The target was coiled-coil domain-containing protein 25 from Caenorhabditis, or possibly a single domain of it. Its site combined a hydrophobic strand surface with neighboring helices and with loops bearing prolines, acidic residues and a tryptophan.

Target sequence: MVFGFISSTVTPPALIFMGEHQVENEKLFKCGDPGDVWFHVDKVSSAHVYLQLPSGITIDTIPEELLEECCQLVKKNSIQGVKMEKVEVNYTLKENLKKVKGMQTGEIGFYDKNIIKSRSVLKKNTKKVLQQLEGTQWKT

Starting minibinder, 73 residues: QELKFRPMFYEVPKGLNEKEMLEFAKEKAKEDERLKNYEIDEDVEMEGRELKLNKKDKSGKKYFLINVPIYPQ

Here is the predicted structure of the unmutated complex.
Amino acid sequence: MVFGFISSTVTPPALIFMGEHQVENEKLFKCGDPGDVWFHVDKVSSAHVYLQLPSGITIDTIPEELLEECCQLVKKNSIQGVKMEKVEVNYTLKENLKKVKGMQTGEIGFYDKNIIKSRSVLKKNTKKVLQQLEGTQWKT
Amino acid sequence: QELKFRPMFYEVPKGLNEKEMLEFAKEKAKEDERLKNYEIDEDVEMEGRELKLNKKDKSGKKYFLINVPIYPQ
């Protein structure tokens, strides 16, 4: 399933989308805009999360609470990552994602690895951070 | 070119019924700079729904999600 979420950490609220499995992740990749922000747990499998940036906000100016929500969301939706006390979450513009013919299924490359951003995310904060966001979930 | 649906989210005035909220959101989408590089297919009926942020929201603001039919240019 592709899930949608609405973050109230900013005004006006921000839209967040998540793919549950590989097929949904490919659908989100195909249908998303180049300026959407992709989130994924480092080193282990996870859901793919896409943030539609609010007006006037860039990947470098995402408010801390919104950034934490997106990162906690991918951590919680990682079979291995949900159990880890700490993960690193990578994020970059969708336009930096490279999917070329011949790549293995589920494989995502990058045009420029040096611009990928990262955030340390702690398990102990997951429930508190996601309490409001998960209450907004709908199926798209 | 393939038809796509881009979800957009707009604050709508209080006191509108669902049809009126949909029409308001359609006009907002036509003005939205984030969509200016797309062609909106006005022959495809747009669908949408009111979304509530959470039950603790006391602002009274109303928001409407609309799926905008577009062609990439």

In the starting complex, the binder's first strand laid Pro7 on target Phe17 and Phe9 on target Ile6, Pro13 and Leu15, while its Arg6 paired with target Asp33 and Asp36. Binder loops and a second strand completed the interface. All structures were computed, and every effect on binding was inferred from those models rather than measured. Each step compared a variant with the baseline, the best design up to that point.

Step 1 introduced R49K in a binder loop, where the arginine rested on target Trp138. The prediction was essentially unchanged, and the baseline stood. The lysine only grazed Trp138 and Lys139, suggesting that the original packing contributed little.

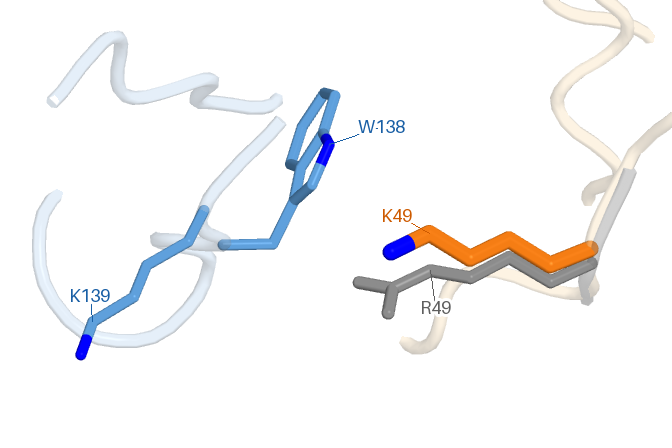
R49K beside target Trp138 and Lys139, with the old side chain gray, the new one orange and target residues blue. Only one of the repeated predictions is pictured each time, with dashes for its possible hydrogen bonds; only those that persist from model to model count as bonds in the text.

Step 2 paired K4F and L65I, at strand positions that touched target Cys31 and Trp138, respectively. The calculation disfavored the pair. Ile65 kept its partner, while Phe4 met target Val2, Lys27, Leu28 and Cys31. The binder shifted, and its Arg6 lost target Asp33 and Gln52, a cost that may have outweighed the added hydrophobic contact.

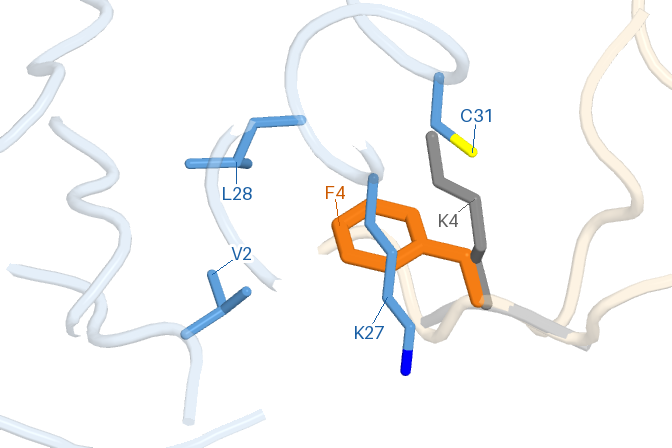
K4F with target Val2, Lys27, Leu28 and Cys31, the old binder laid onto the new pose.

Step 3 combined R49K with L51A. Both original loop residues lay against target Trp138, and Leu51 also met target Ile6. The variant came out level and was not retained. Lys49 merely brushed Trp138, as Ala51 did Ile6, so bulk at position 51 appeared dispensable.

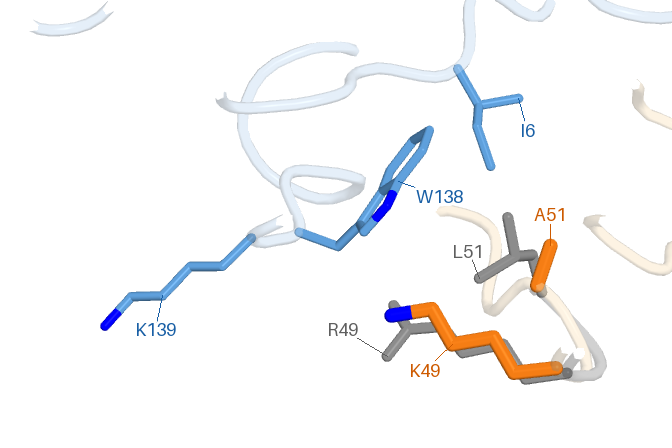
L51A and R49K near target Ile6, Trp138 and Lys139.

Step 4 made R6L and R34Y. Arg6 formed salt bridges with target Asp33 and Asp36 and lay against Gln52, whereas Arg34, in a loop, scarcely reached target Leu53 and Ser55. The pair was expected to hurt badly, and the binder could not be placed reliably. Leucine cannot pair with carboxylates, a plausible cause, although the mutations were not separated.

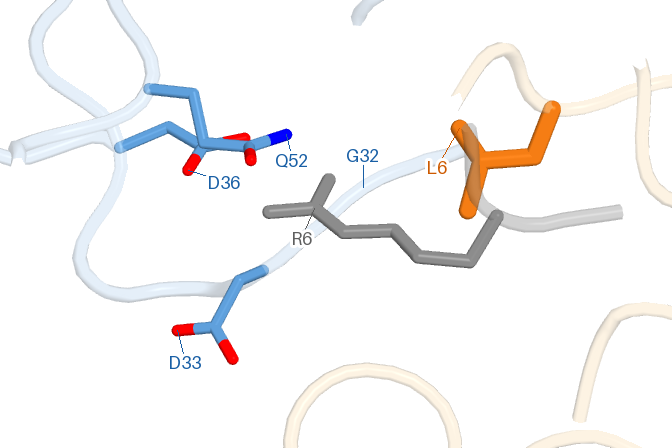
R6L among target Gly32, Asp33, Asp36 and Gln52.

In step 5, N54T altered a loop residue at the edge of target Gln132, and Y63V a second-strand residue seated on target Pro13. This variant came out far behind in the prediction, with no dependable binding arrangement. Aromatic rings stack well against proline, so losing the tyrosine may have removed an anchor, though the threonine could also have mattered.

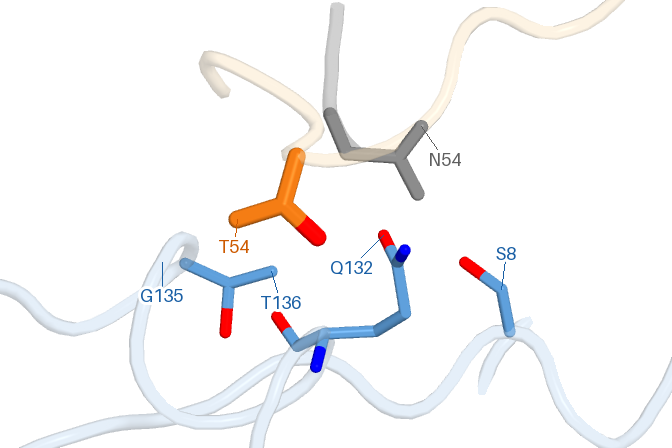
N54T with target Ser8, Gln132, Gly135 and Thr136, the variant laid onto the earlier pose.

Step 6 tested F9L alone, at the first-strand position covering target Ile6, Pro13 and Leu15. The calculation favored it, and it became the baseline. Leu9 kept Pro13 and Leu15 but released Ile6, and binder Arg6 lost its contact with target Asp33. These losses did not explain the gain; perhaps the smaller, more flexible side chain fitted the patch more comfortably.

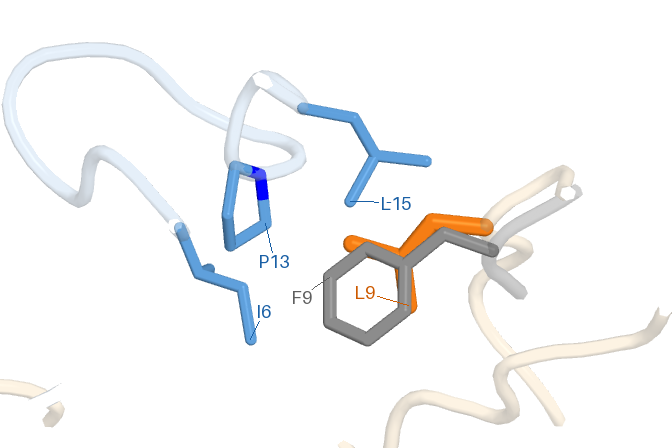
F9L against target Ile6, Pro13 and Leu15.

In step 7, R6N replaced the arginine that still bridged to target Asp36 and leaned on Gln52. The mutation was strongly disfavored by the calculation. Asn6 made only glancing contact with target Gly32 and Gln52, and the salt bridge was gone. As a single change, it gave direct evidence that the position needed arginine's reach, its charge, or both.

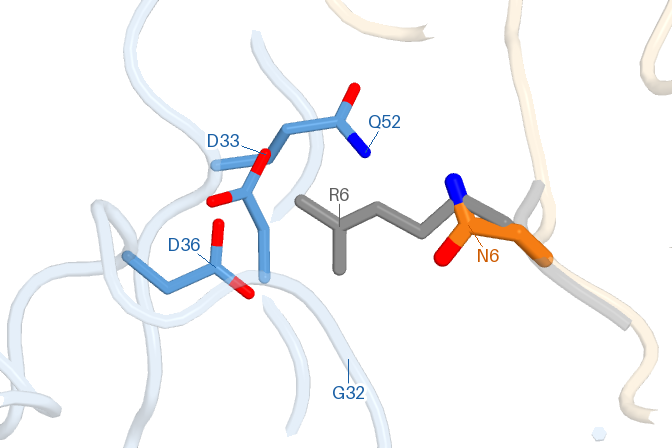
R6N among target Gly32, Asp33, Asp36 and Gln52.

Step 8 applied K55N to a loop lysine that just reached target Gln132. The prediction hardly moved, leaving the baseline in place. Asn55 had no persistent partner, and the lost contact had presumably been too marginal to matter.

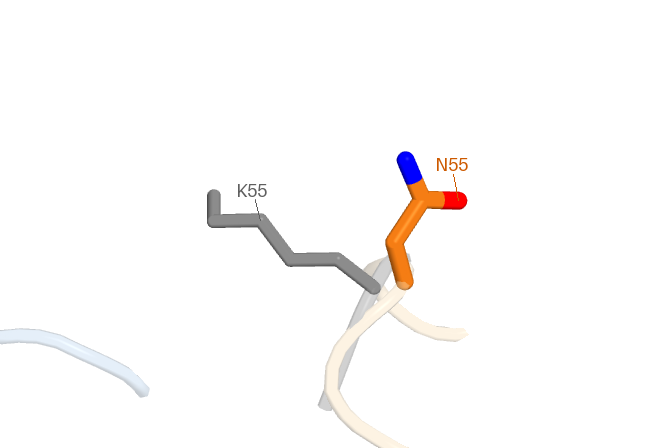
K55N, the old binder laid onto the new pose, with no target residue close enough to draw.

Step 9 joined K56G, at a loop position without a stable target contact, to L65F, where the leucine now lay against target Leu15 and Trp138. The variant came out behind in the prediction. Phe65 kept only Trp138, and binder Tyr38 stopped packing against target Asp33. The ring may have fitted poorly, or the glycine may have loosened its loop.

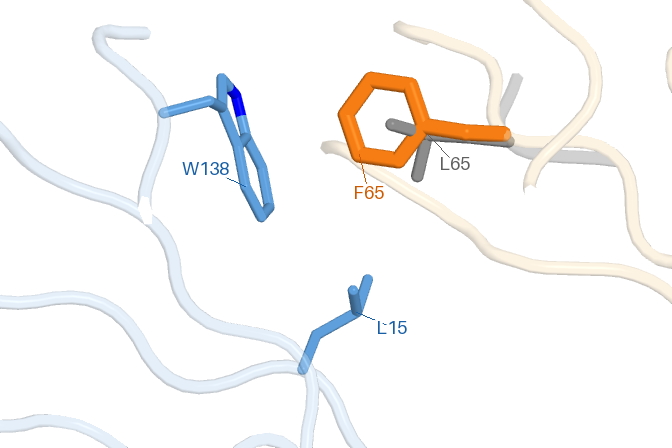
L65F beside target Leu15 and Trp138.

Step 10 combined R49W with L65F, replacing an arginine that by now only skimmed target Trp138 and the leucine touching target Leu15 and Trp138. These mutations were expected to hurt. Trp49 found no lasting contact, and Phe65 again lost Leu15. Larger hydrophobic side chains evidently did not guarantee better packing here.

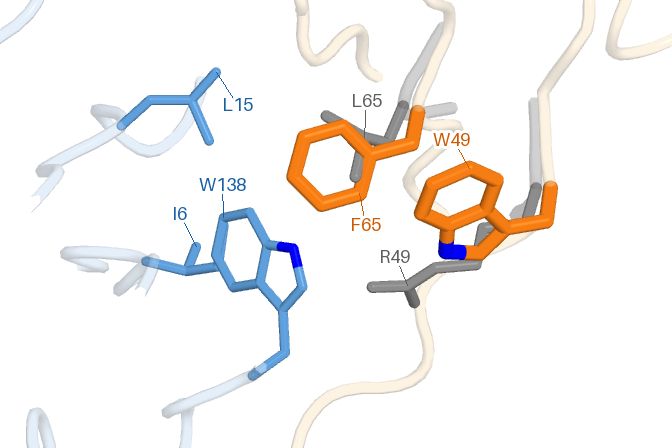
L65F and R49W near target Ile6, Leu15 and Trp138.

Step 11 made K4L and L65F. Lys4 lightly touched target Lys30, Cys31 and Gly32, while Leu65 spanned target Leu15 and Trp138. The calculation disfavored the combination. Leu4 settled against Lys30 and Cys31, binder Tyr38 moved its hydrogen bonding to the backbone of target Gly32 and Asp33, and Phe65 lost Leu15 once more. The recurring result implicated the phenylalanine, although it was never tested alone.

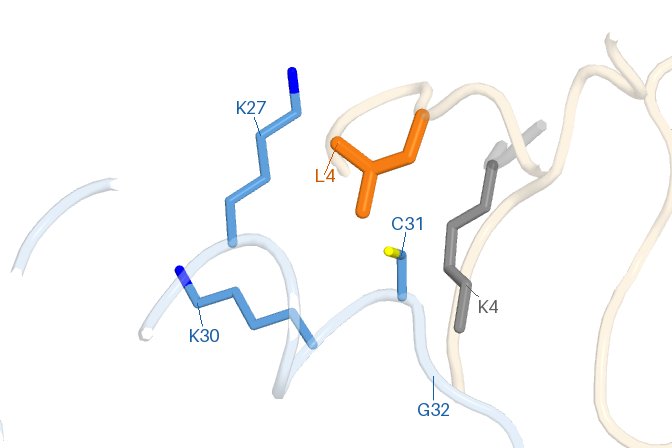
K4L with target Lys27, Lys30, Cys31 and Gly32.

Step 12 changed loop charges through E33N and K56D; Glu33 grazed target Ser55, and Lys56 had no regular partner. No appreciable difference was predicted, and the baseline was kept. Neither new residue engaged the target steadily, which probably explained the tolerance.

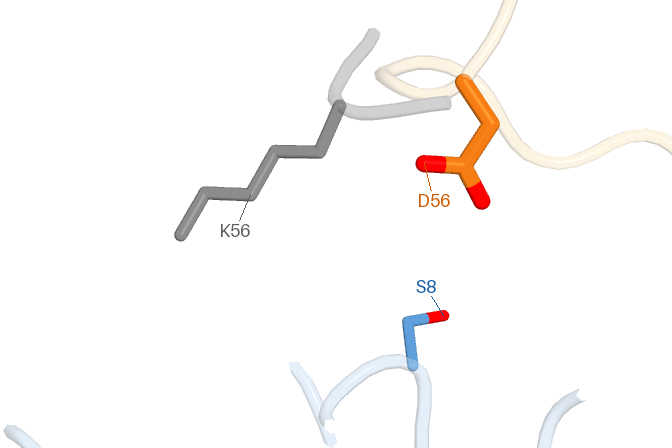
K56D near target Ser8, the old binder laid onto the new pose.

Step 13 brought together L9F, reverting the residue on target Pro13 and Leu15, and K55V, at the fringe of target Gln132. The variant fell far behind in the prediction and yielded no trustworthy complex. Phenylalanine had already ranked below leucine, but the starting design had accommodated it, so the β-branched valine may have added a penalty by constraining its loop.

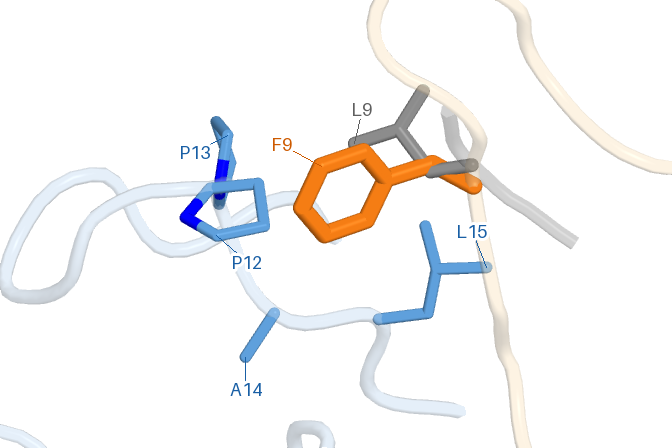
L9F with target Pro12, Pro13, Ala14 and Leu15, the variant laid onto the earlier pose.

Step 14 placed M8F and L9W side by side in the first strand. Met8 had brushed target Leu15 and Gln52, and Leu9 had rested on target Pro13 and Leu15. The calculation heavily disfavored this pair and left the binder's placement uncertain. Crowding by tryptophan would agree with the preference for leucine over phenylalanine, but the share due to Phe8 was unknown.

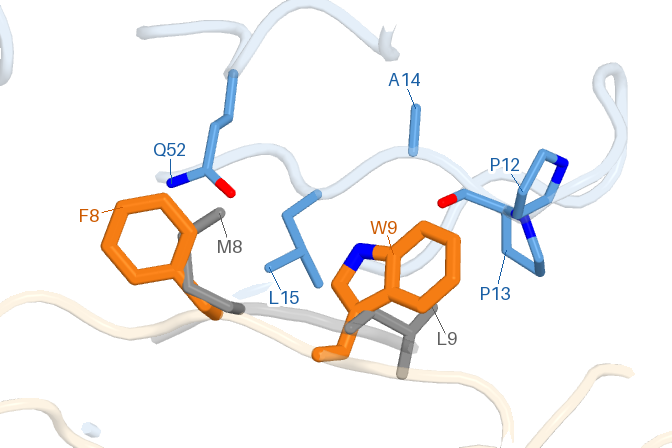
L9W and M8F with target Pro12, Pro13, Ala14, Leu15 and Gln52.

Step 15 combined R49K, where the arginine skimmed target Trp138, with N54S, where the asparagine now lacked a steady contact. The variant came out ahead in the prediction, and both mutations entered the baseline. Lys49 packed against Trp138 and Ser54 against target Gln132, while packing on target Asp33 passed from binder Tyr38 to Arg6. Since R49K alone had been neutral, the small serine may have helped by letting its loop approach the target helix, although that earlier test used a different baseline.

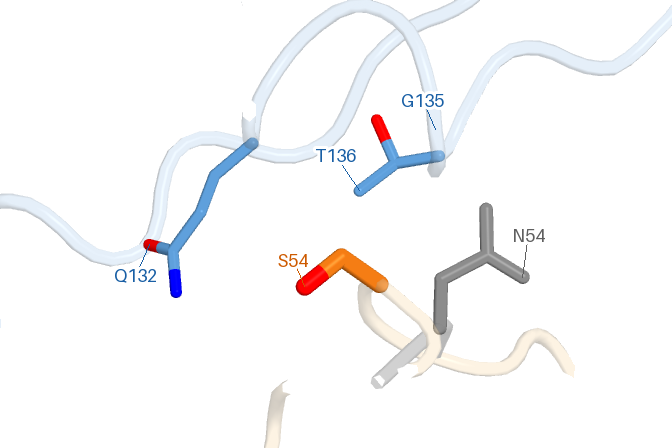
N54S with target Gln132, Gly135 and Thr136, the old binder laid onto the new pose.

Step 16 introduced R6D and K49V. Arg6 contacted target Asp33, Asp36 and Gln52, and Lys49 lay on target Trp138. The mutations were expected to hurt severely, and no reliable arrangement emerged. An aspartate facing the target's aspartates would probably be repelled, consistent with the other results at position 6, though Val49 could have contributed.

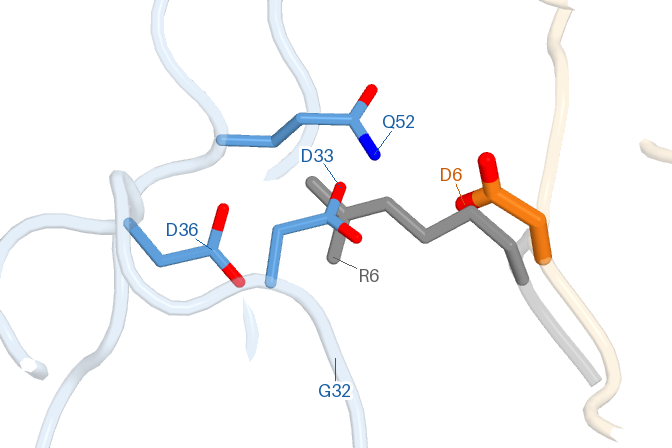
R6D among target Gly32, Asp33, Asp36 and Gln52.

In step 17, L51P replaced the loop leucine on target Ile6 and Trp138, and L65V the strand leucine on target Leu15 and Trp138. The pair was favored by the calculation and carried forward. Pro51 retained Ile6 and Val65 retained Trp138. Binder Arg6 regained its salt bridge to target Asp33 and hydrogen-bonded to Gln52. Binder Leu9, whose contacts had drifted, moved from target Ile6 back onto Pro13, and binder Arg34 lost packing on target Ser55. Proline stiffens loops and valine suits strands, so together they may have seated the binder better. Because Val65 also gave up Leu15, that loss alone seemed insufficient to explain the L65F results.

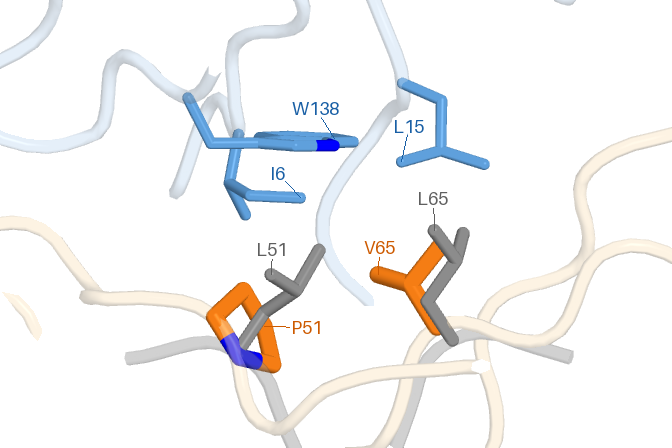
L65V and L51P beside target Ile6, Leu15 and Trp138.

This variant was the best of the series. It carried F9L, R49K, L51P, N54S and L65V, had a confidently modelled interface, and came out far ahead of the start in the prediction.

Final sequence: QELKFRPMLYEVPKGLNEKEMLEFAKEKAKEDERLKNYEIDEDVEMEGKEPKLSKKDKSGKKYFVINVPIYPQ

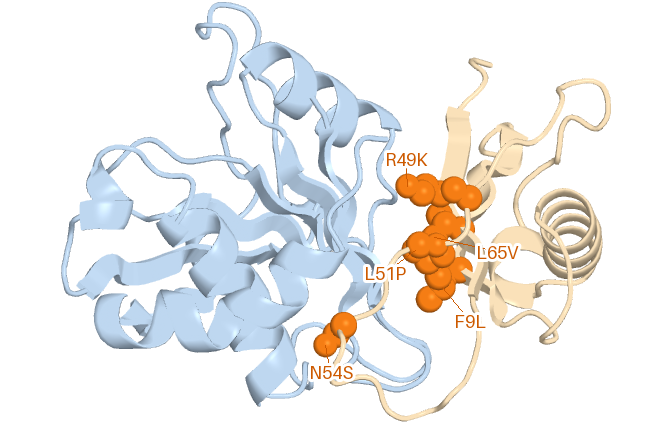
The final complex, with the target pale blue, the binder pale orange and side chains differing from the start as orange spheres.

Taken together, the predictions most clearly favored arginine at binder position 6, where a long cationic side chain could engage target Asp33, Asp36 and Gln52. They also favored moderately sized hydrophobic binder residues on the target's nonpolar surface: Pro7 on Phe17, Leu9 on Pro13 and Leu15, Pro51 and Leu53 on Ile6, and Val65, alongside Lys49, on Trp138. Binder Tyr63 supplied a ring against target Pro13, and the small, polar Ser54 hydrogen-bonded to target Gln132. Binder Glu2, Tyr38 and Asp57 made polar contacts with target Lys30, Asp33 and Ser8, respectively, but like Pro7 and Leu53 they were never varied.

The calculations argued against neutral or acidic replacements at binder position 6 and against aromatic bulk at position 9. On the weaker evidence of paired mutations, they also disfavored phenylalanine at 65, loss of the ring at 63, valine at 55 and hydrophobic replacements for Lys4. Overall, they favored a compact hydrophobic fit that left the arginine within reach of the target's acidic loop.